The starting design is a nanobody that, in the model, lays its framework and CDR loops across a mostly looped patch of its target, a YbhB/YbcL family Raf kinase inhibitor-like protein. Nothing here is measured: structures and effects on binding are all computed.

Target sequence: MKLMSKNFADKGSIPSEFTCDGKNVSPHLVWENVPEGTKSFALTVTDPDAVGGWNHWLLYDIPKNVKEIEKNRKPAEALEVENDFGKKVYGGPCPPSGTHRYFFTVYALDVEHLEGVNKRNFLDRVEEHTIEKAEIIGLYKRRR

Starting nanobody, numbered sequentially rather than by an antibody scheme: EVQLVESGGGLVQAGGSLRLSCVASGITLGNGLTAWYRQPPGNERDWVATIYRDSPEYADSVKGRFTVSRDNAKNTLYLQMNSLEPEDTATYYCWDYSEEIWGQGTLVTVSS

Predicted starting complex, target first:
Amino acid sequence: MKLMSKNFADKGSIPSEFTCDGKNVSPHLVWENVPEGTKSFALTVTDPDAVGGWNHWLLYDIPKNVKEIEKNRKPAEALEVENDFGKKVYGGPCPPSGTHRYFFTVYALDVEHLEGVNKRNFLDRVEEHTIEKAEIIGLYKRRR
Amino acid sequence: EVQLVESGGGLVQAGGSLRLSCVASGITLGNGLTAWYRQPPGNERDWVATIYRDSPEYADSVKGRFTVSRDNAKNTLYLQMNSLEPEDTATYYCWDYSEEIWGQGTLVTVSS
């Protein structure tokens, strides 16, 4: 499985449009080479360079026929978990200092739906059902 | 061997135009995800434009001035740059998302 974005290269800089310094909208994402047995996807955007880690976007129940997310969109049937900004939406990079790494990860899941998920158990529940995952890393440093 | 080779850079006055080419060898660009990036002197590499399945997308700073296109018969990605500004001065690179390779770059200098 391979994850890509129209808007940034793996290990490349995230344009300010997708960050707190700009429009703060989600970037385009597309994935390919989906393994057999996939019944849904989950997707995360995380910053491990923040103290204690920081969740920027947590999606699940993405239908198995969805392999692309347009800029500033969410798949209609997908559900969101509250991020570390306290919101059930994408929150873009906003590092307090330095350059942070932002991990965009898609997970191919062996279930159609994740049950009983919340902010505390989400990543463990996703991992329990993951057949395969793919990631790209975006870099961002505040413009100011 | 897999290569991307950019060309068409040079010195141009503000308001001018250039057309960049990126010729791929060892891979077929096809309907795949390929893009133009640029690195201004002393700065990081910035996204410029992407094409995927003939659907282009542009960074806000170049929208309306630049056009990305692909000629699959020539296995070539193009960037038409119009109304050039001094801020467009950079080394321009093409990027293939599938092979995760960069070209060598072509320098564009826009003088006022």

The binder's Leu33, Trp47, Thr50, Tyr52 and Glu57 gather around the target's Lys6. In CDR3, Tyr97 lies against the target's Met4, Ser5 and Phe8, while Glu100 pairs with its Lys2.

What does Y52K do in CDR2? Predicted binding is greatly reduced. The binder's Tyr52 rests on the target's Lys6 and Val30, and with lysine there the model finds no reliable pose. Trading a ring for a positive charge beside Lys6 is a plausible cause.

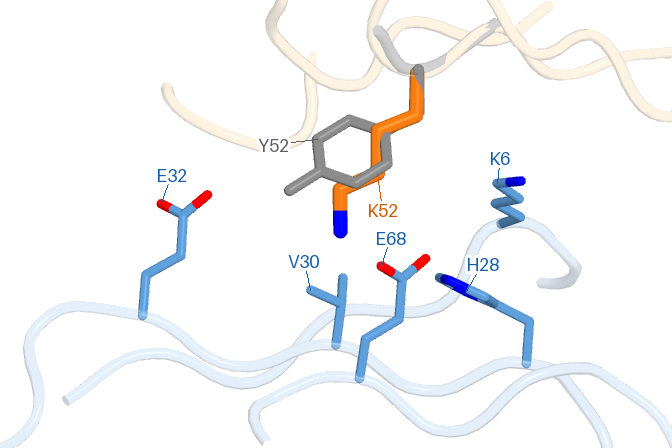
Y52K overlaid on the earlier pose, with the old side chain gray, the new one orange and target residues, including Lys6 and Val30, blue. The close-ups each come from a single predicted structure, whose polar contacts are dashed; the text counts only contacts that most of the models share.

How does Y97S fare in CDR3? It improves predicted binding and becomes the running best. Tyrosine's packing and its hydrogen bond to the target's Ser5 backbone give way to a backbone hydrogen bond with Lys2. The binder's Arg53 and Glu57 gain salt bridges to the target's Glu68 and Lys6, so the smaller residue may let the loops settle better.

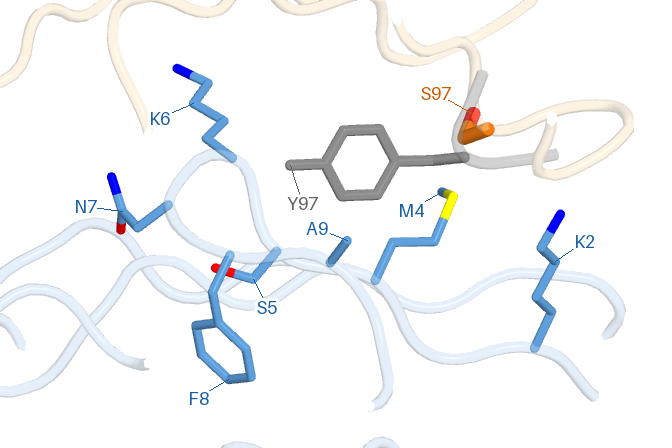
Y97S with target Lys2, Met4, Ser5 and Phe8.

What about L33I+Y52K? Predicted binding drops sharply, with no dependable pose. The binder's Leu33, in CDR1, had covered the target's Met4, Ser5 and Lys6. Since Y52K was already damaging alone, this says little about isoleucine.

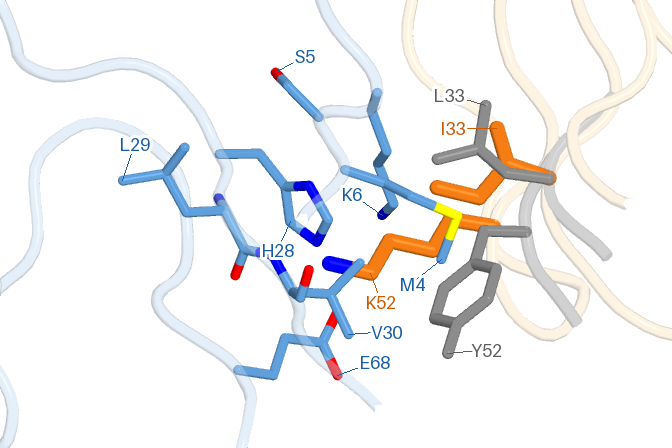
L33I+Y52K overlaid on the earlier pose, near target Met4, Lys6 and Val30.

And S98W+E100W in CDR3? This candidate greatly reduces predicted binding. The binder's Ser98 only grazed the target's Lys2, while Glu100 formed a salt bridge with it. No convincing pose emerges, perhaps because two large rings suit this charged edge poorly.

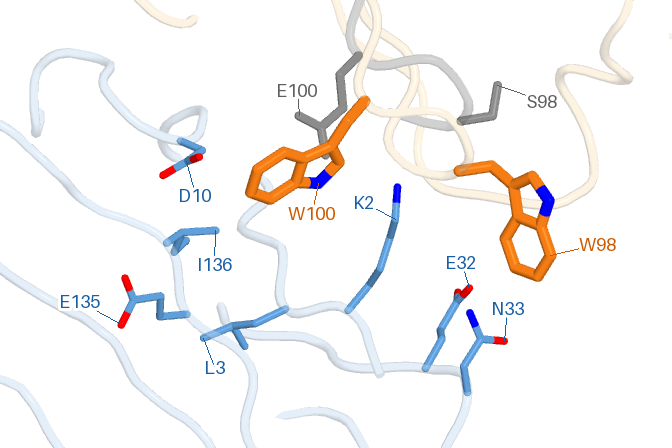
S98W+E100W near target Lys2, Asp10 and Glu32.

What comes of Y52F? Predicted binding is reduced. Phenylalanine lacks only tyrosine's hydroxyl and still lies against the target's Lys6 and Val30, so the contacts do not explain the loss.

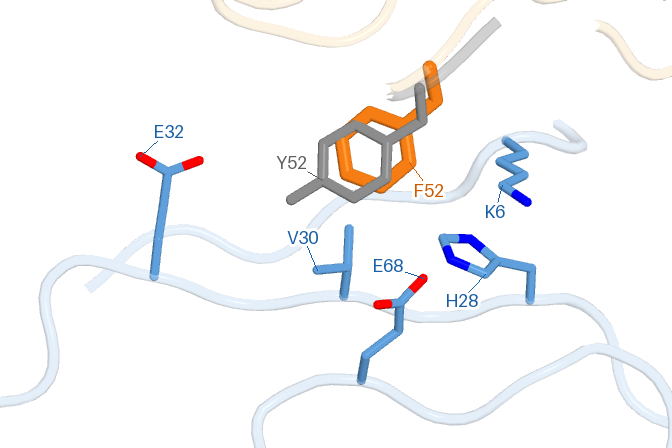
Y52F beside target Lys6 and Val30.

How does L33T+T50W turn out? Predicted binding falls steeply, and the model cannot place the binder with confidence. Both original residues touched the target's Lys6, and Thr50 in CDR2 hydrogen-bonded to its backbone. Tryptophan may crowd that spot, or threonine may cover too little at 33.

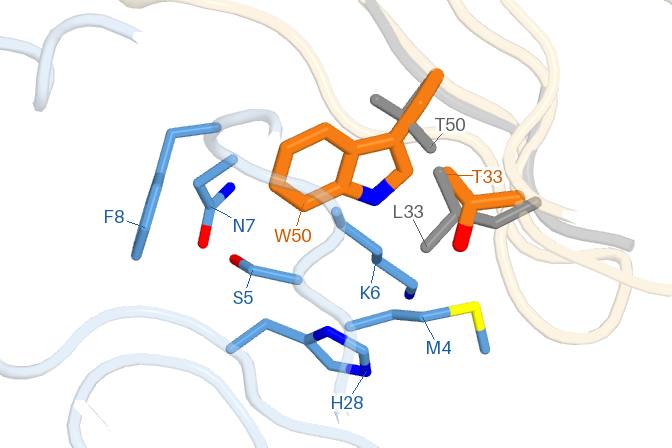
L33T+T50W overlaid on the earlier pose, around target Met4, Ser5 and Lys6.

What happens with L33M+S98K? Predicted binding is improved, and both replacements join Y97S in the running best. The binder's Met33 covers the target's Met4, Ser5 and Lys6 as leucine did, and Lys98 only brushes Lys2. Flexible methionine might fit more snugly, but the contacts show no clear cause, and neither replacement can take the credit alone.

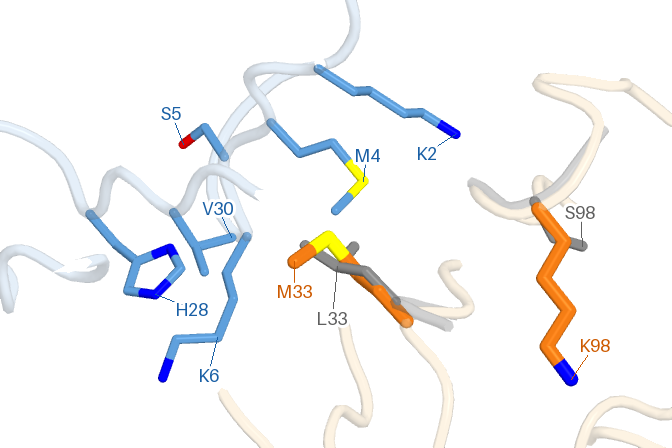
L33M+S98K with target Lys2, Met4, Ser5 and Lys6.

Does S97V make a difference? Predicted binding is essentially unchanged, so serine stays. Valine exchanges the backbone hydrogen bond to the target's Lys2 for packing on Met4. The binder's Lys98 gains a salt bridge to the target's Glu32, while some packing on Ala9 and Lys2 disappears, apparently an even trade.

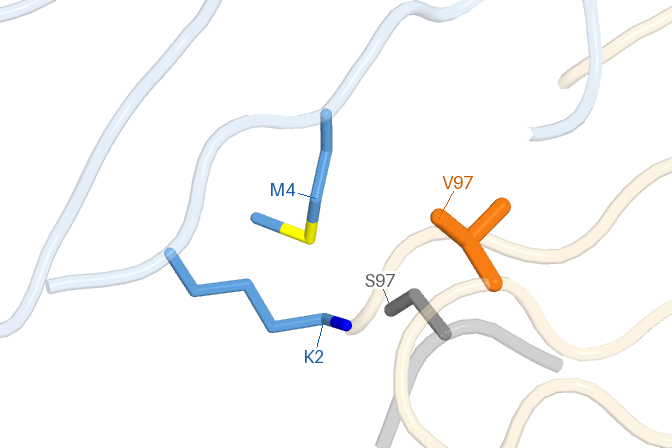
S97V beside target Lys2 and Met4.

Where does Y52N+S97I lead? To greatly reduced predicted binding and no trustworthy pose. The binder loses its ring against the target's Lys6 and the serine that bonded to Lys2. With valine tolerated at 97, suspicion leans toward the small, polar Asn52, though neither replacement is tested alone.

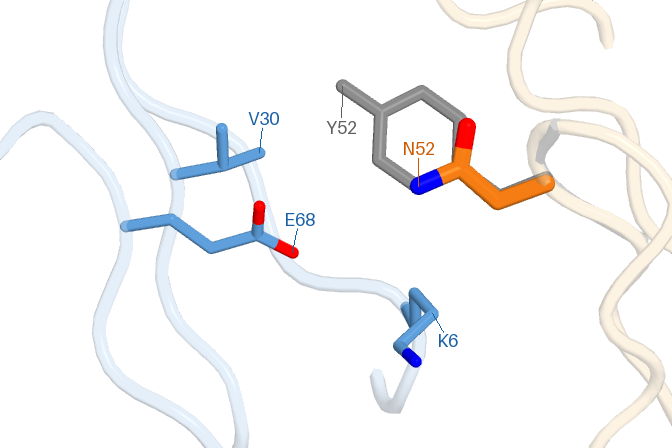
Y52N overlaid on the earlier pose, near target Lys6 and Val30.

What is the effect of E57D in CDR2? Predicted binding improves, and the running best takes on aspartate. It keeps the hydrogen bond to the target's Asn7 and the salt bridge to Lys71, but gives up the one to Lys6. The binder's Ser55 now hydrogen-bonds to Lys6 through both backbone and side chain. The shorter acid may make room for this, outweighing lost contacts such as the bridge from Arg53 to the target's Glu68.

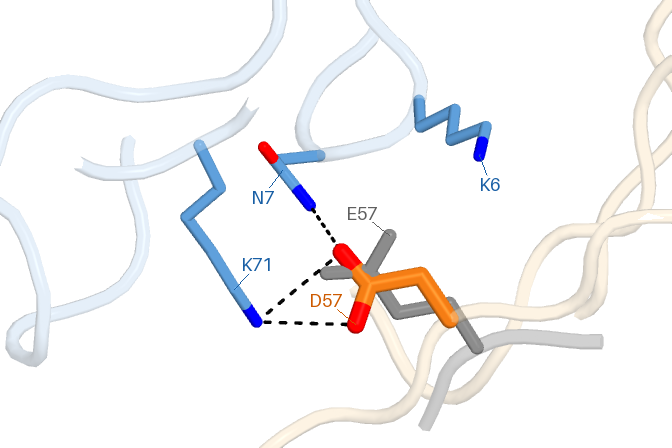
E57D with target Lys6, Asn7 and Lys71.

How about T50I+D57S? Predicted binding stays about level, and the pair is not kept. The pose shifts: the binder's Ile50 packs against the target's Lys6, Phe8 and Ala9, and Ser57 bonds to the Lys6 backbone in place of Asn7 and Lys71. New contacts seem to offset the hydrogen bonds lost from the binder's Thr50, Tyr37 and Trp47.

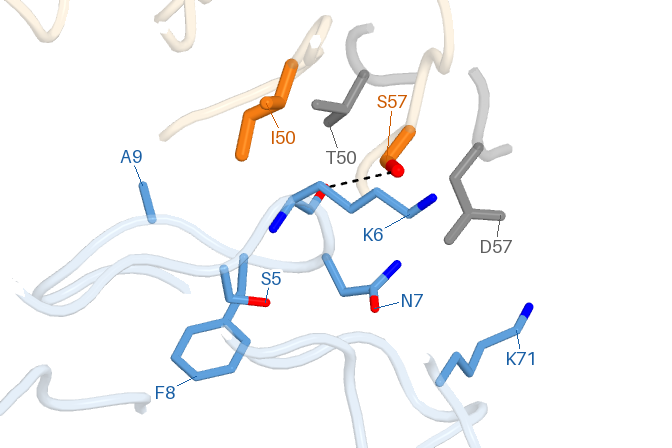
T50I+D57S with target Lys6, Asn7, Phe8, Ala9 and Lys71.

What does S55R+D57I bring? A large reduction in predicted binding, with no reliable pose. It removes the side chains that bonded to the target's Lys6, Asn7 and Lys71. Adding a positive charge while deleting a negative one probably sits badly beside two lysines.

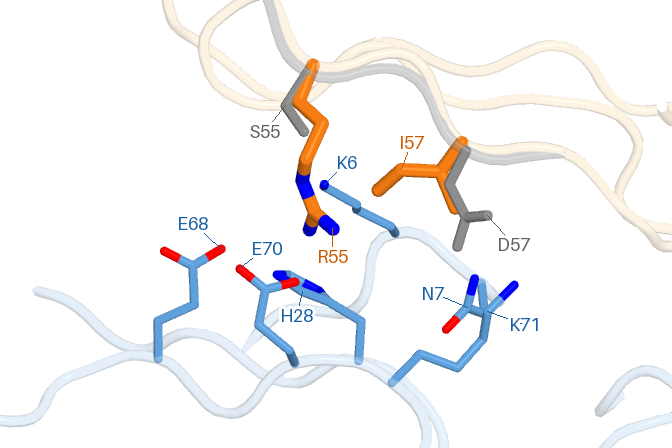
S55R+D57I overlaid on the earlier pose, near target Lys6, Asn7 and Lys71.

How does Y52R+S97Y compare? Predicted binding is reduced. The binder's Arg52 still touches the target's Lys6 and pairs with Glu68, but leaves Val30. Tyr97 packs along the target's Met4 to Lys6 and bonds to the backbone there. Those added contacts bring no net gain, consistent with the earlier preference for serine, though arginine may share the blame.

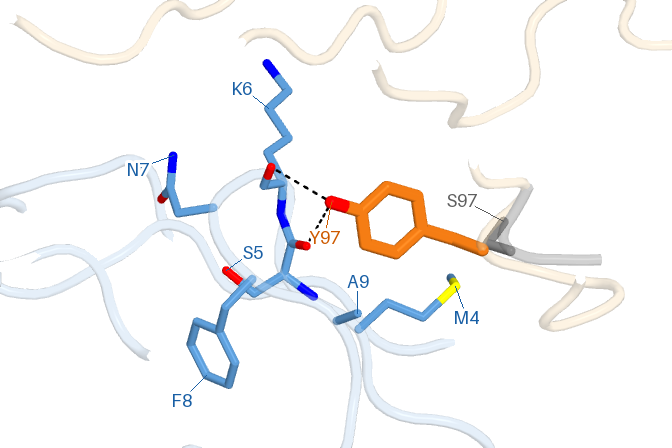
S97Y beside target Met4, Ser5 and Lys6.

Does A59S matter? Predicted binding is much the same, and alanine is retained. This CDR2 position had no steady contact, and serine only skims the target's Glu17.

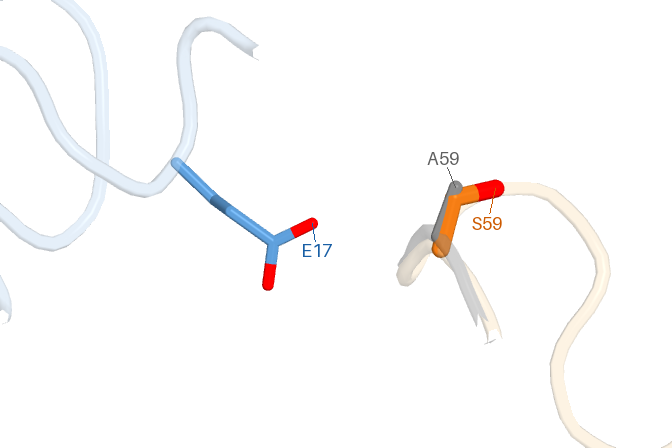
A59S near target Glu17.

What about Y52L+S55Y? The pair reduces predicted binding. The binder's Leu52 reaches the target's Lys6 but not Val30, and Tyr55 keeps only the backbone bond to Lys6, losing the one from serine's hydroxyl. Either loss could contribute.

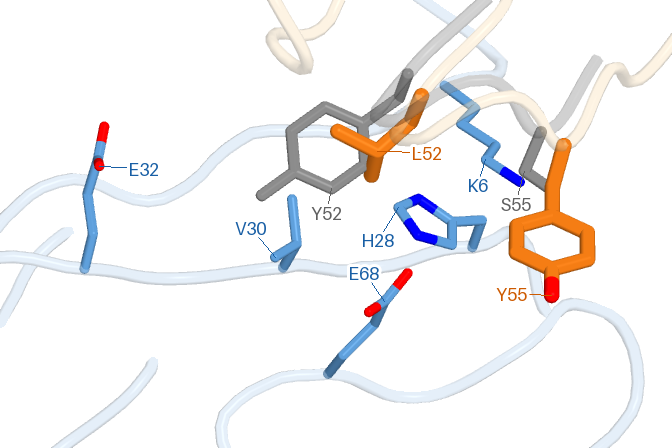
Y52L+S55Y with target Lys6 and Val30.

And Y52R+D57E? Predicted binding is greatly reduced. The binder's Arg52 again trades the target's Val30 for Glu68. Glu57 recovers its salt bridge to the target's Lys6, but Ser55 loses both bonds to that residue. This mirrors E57D and suggests those bonds are worth more than the bridge, although arginine's share is unknown.

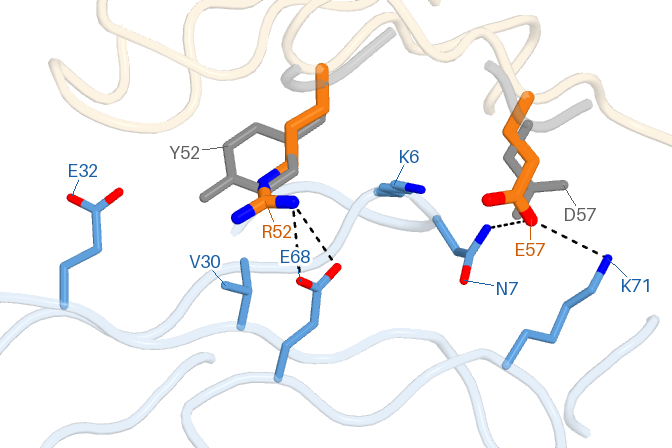
Y52R+D57E with target Lys6, Val30, Glu68 and Lys71.

How does Y52F behave on the present running best? Predicted binding is about unchanged, and tyrosine stays. The ring keeps the target's Lys6 and Val30, while the binder's Arg53 regains its bridge to Glu68. That may compensate here, and the hydroxyl's value seems to depend on its surroundings.

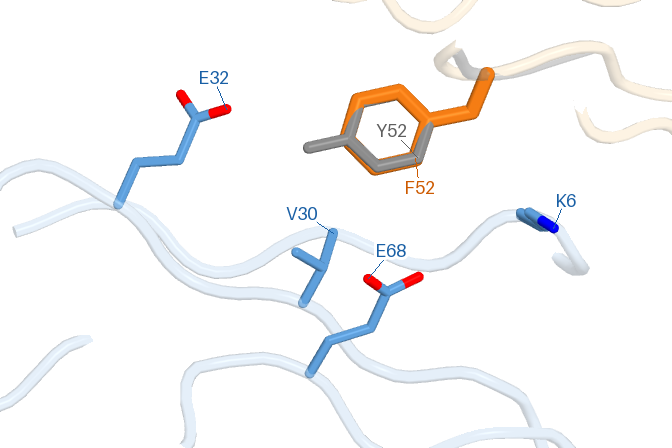
Y52F near target Lys6, Val30 and Glu68.

What does E100D do in CDR3? It leaves predicted binding roughly where it was and is not adopted. The shorter acid loses the salt bridge to the target's Lys2 but also escapes the like charge of Asp10, effects that may cancel.

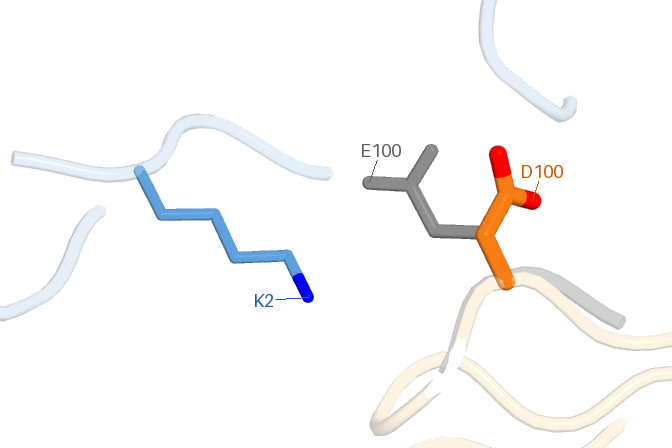
E100D near target Lys2.

The best design overall carries L33M+E57D+Y97S+S98K. Its predicted binding is greatly improved over the start, and its modelled interface is confident.

Final sequence: EVQLVESGGGLVQAGGSLRLSCVASGITLGNGMTAWYRQPPGNERDWVATIYRDSPDYADSVKGRFTVSRDNAKNTLYLQMNSLEPEDTATYYCWDSKEEIWGQGTLVTVSS

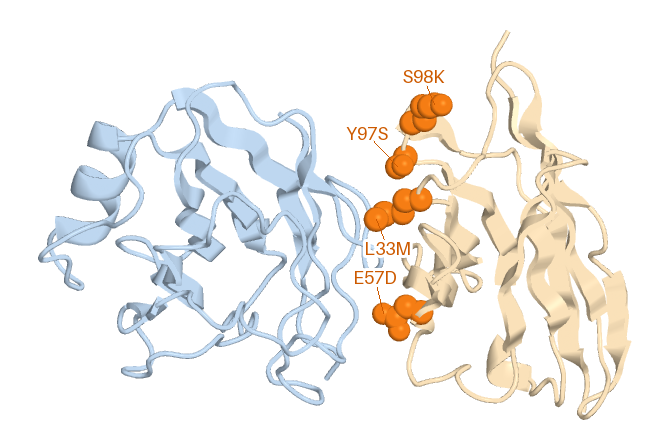
The final complex, with the target pale blue, the binder pale orange and side chains that differ from the start as orange spheres.

The predictions favor a binder built around the target's Lys6. They favor an aromatic ring at binder position 52, most consistently tyrosine, spanning Lys6 and Val30, and a hydrophobic chain such as methionine at 33. Ser55 supplies hydrogen bonds to Lys6, and a short acid at 57 serves the target's Asn7 and Lys71. Thr50 bonds to the Lys6 backbone, though isoleucine is tolerated alongside Ser57. The binder's framework Tyr37 and Trp47 hold the target's backbone at Ala9 and Lys6, but are never varied. Position 97 does best with something small, serine or valine, while 59 and 100 accept conservative changes.

The predictions disfavor lysine at 52, and every candidate without a ring there loses ground. Also worth avoiding are tyrosine at 97 and, judging only from paired replacements, large side chains at 55 or tryptophan at 50, 98 and 100.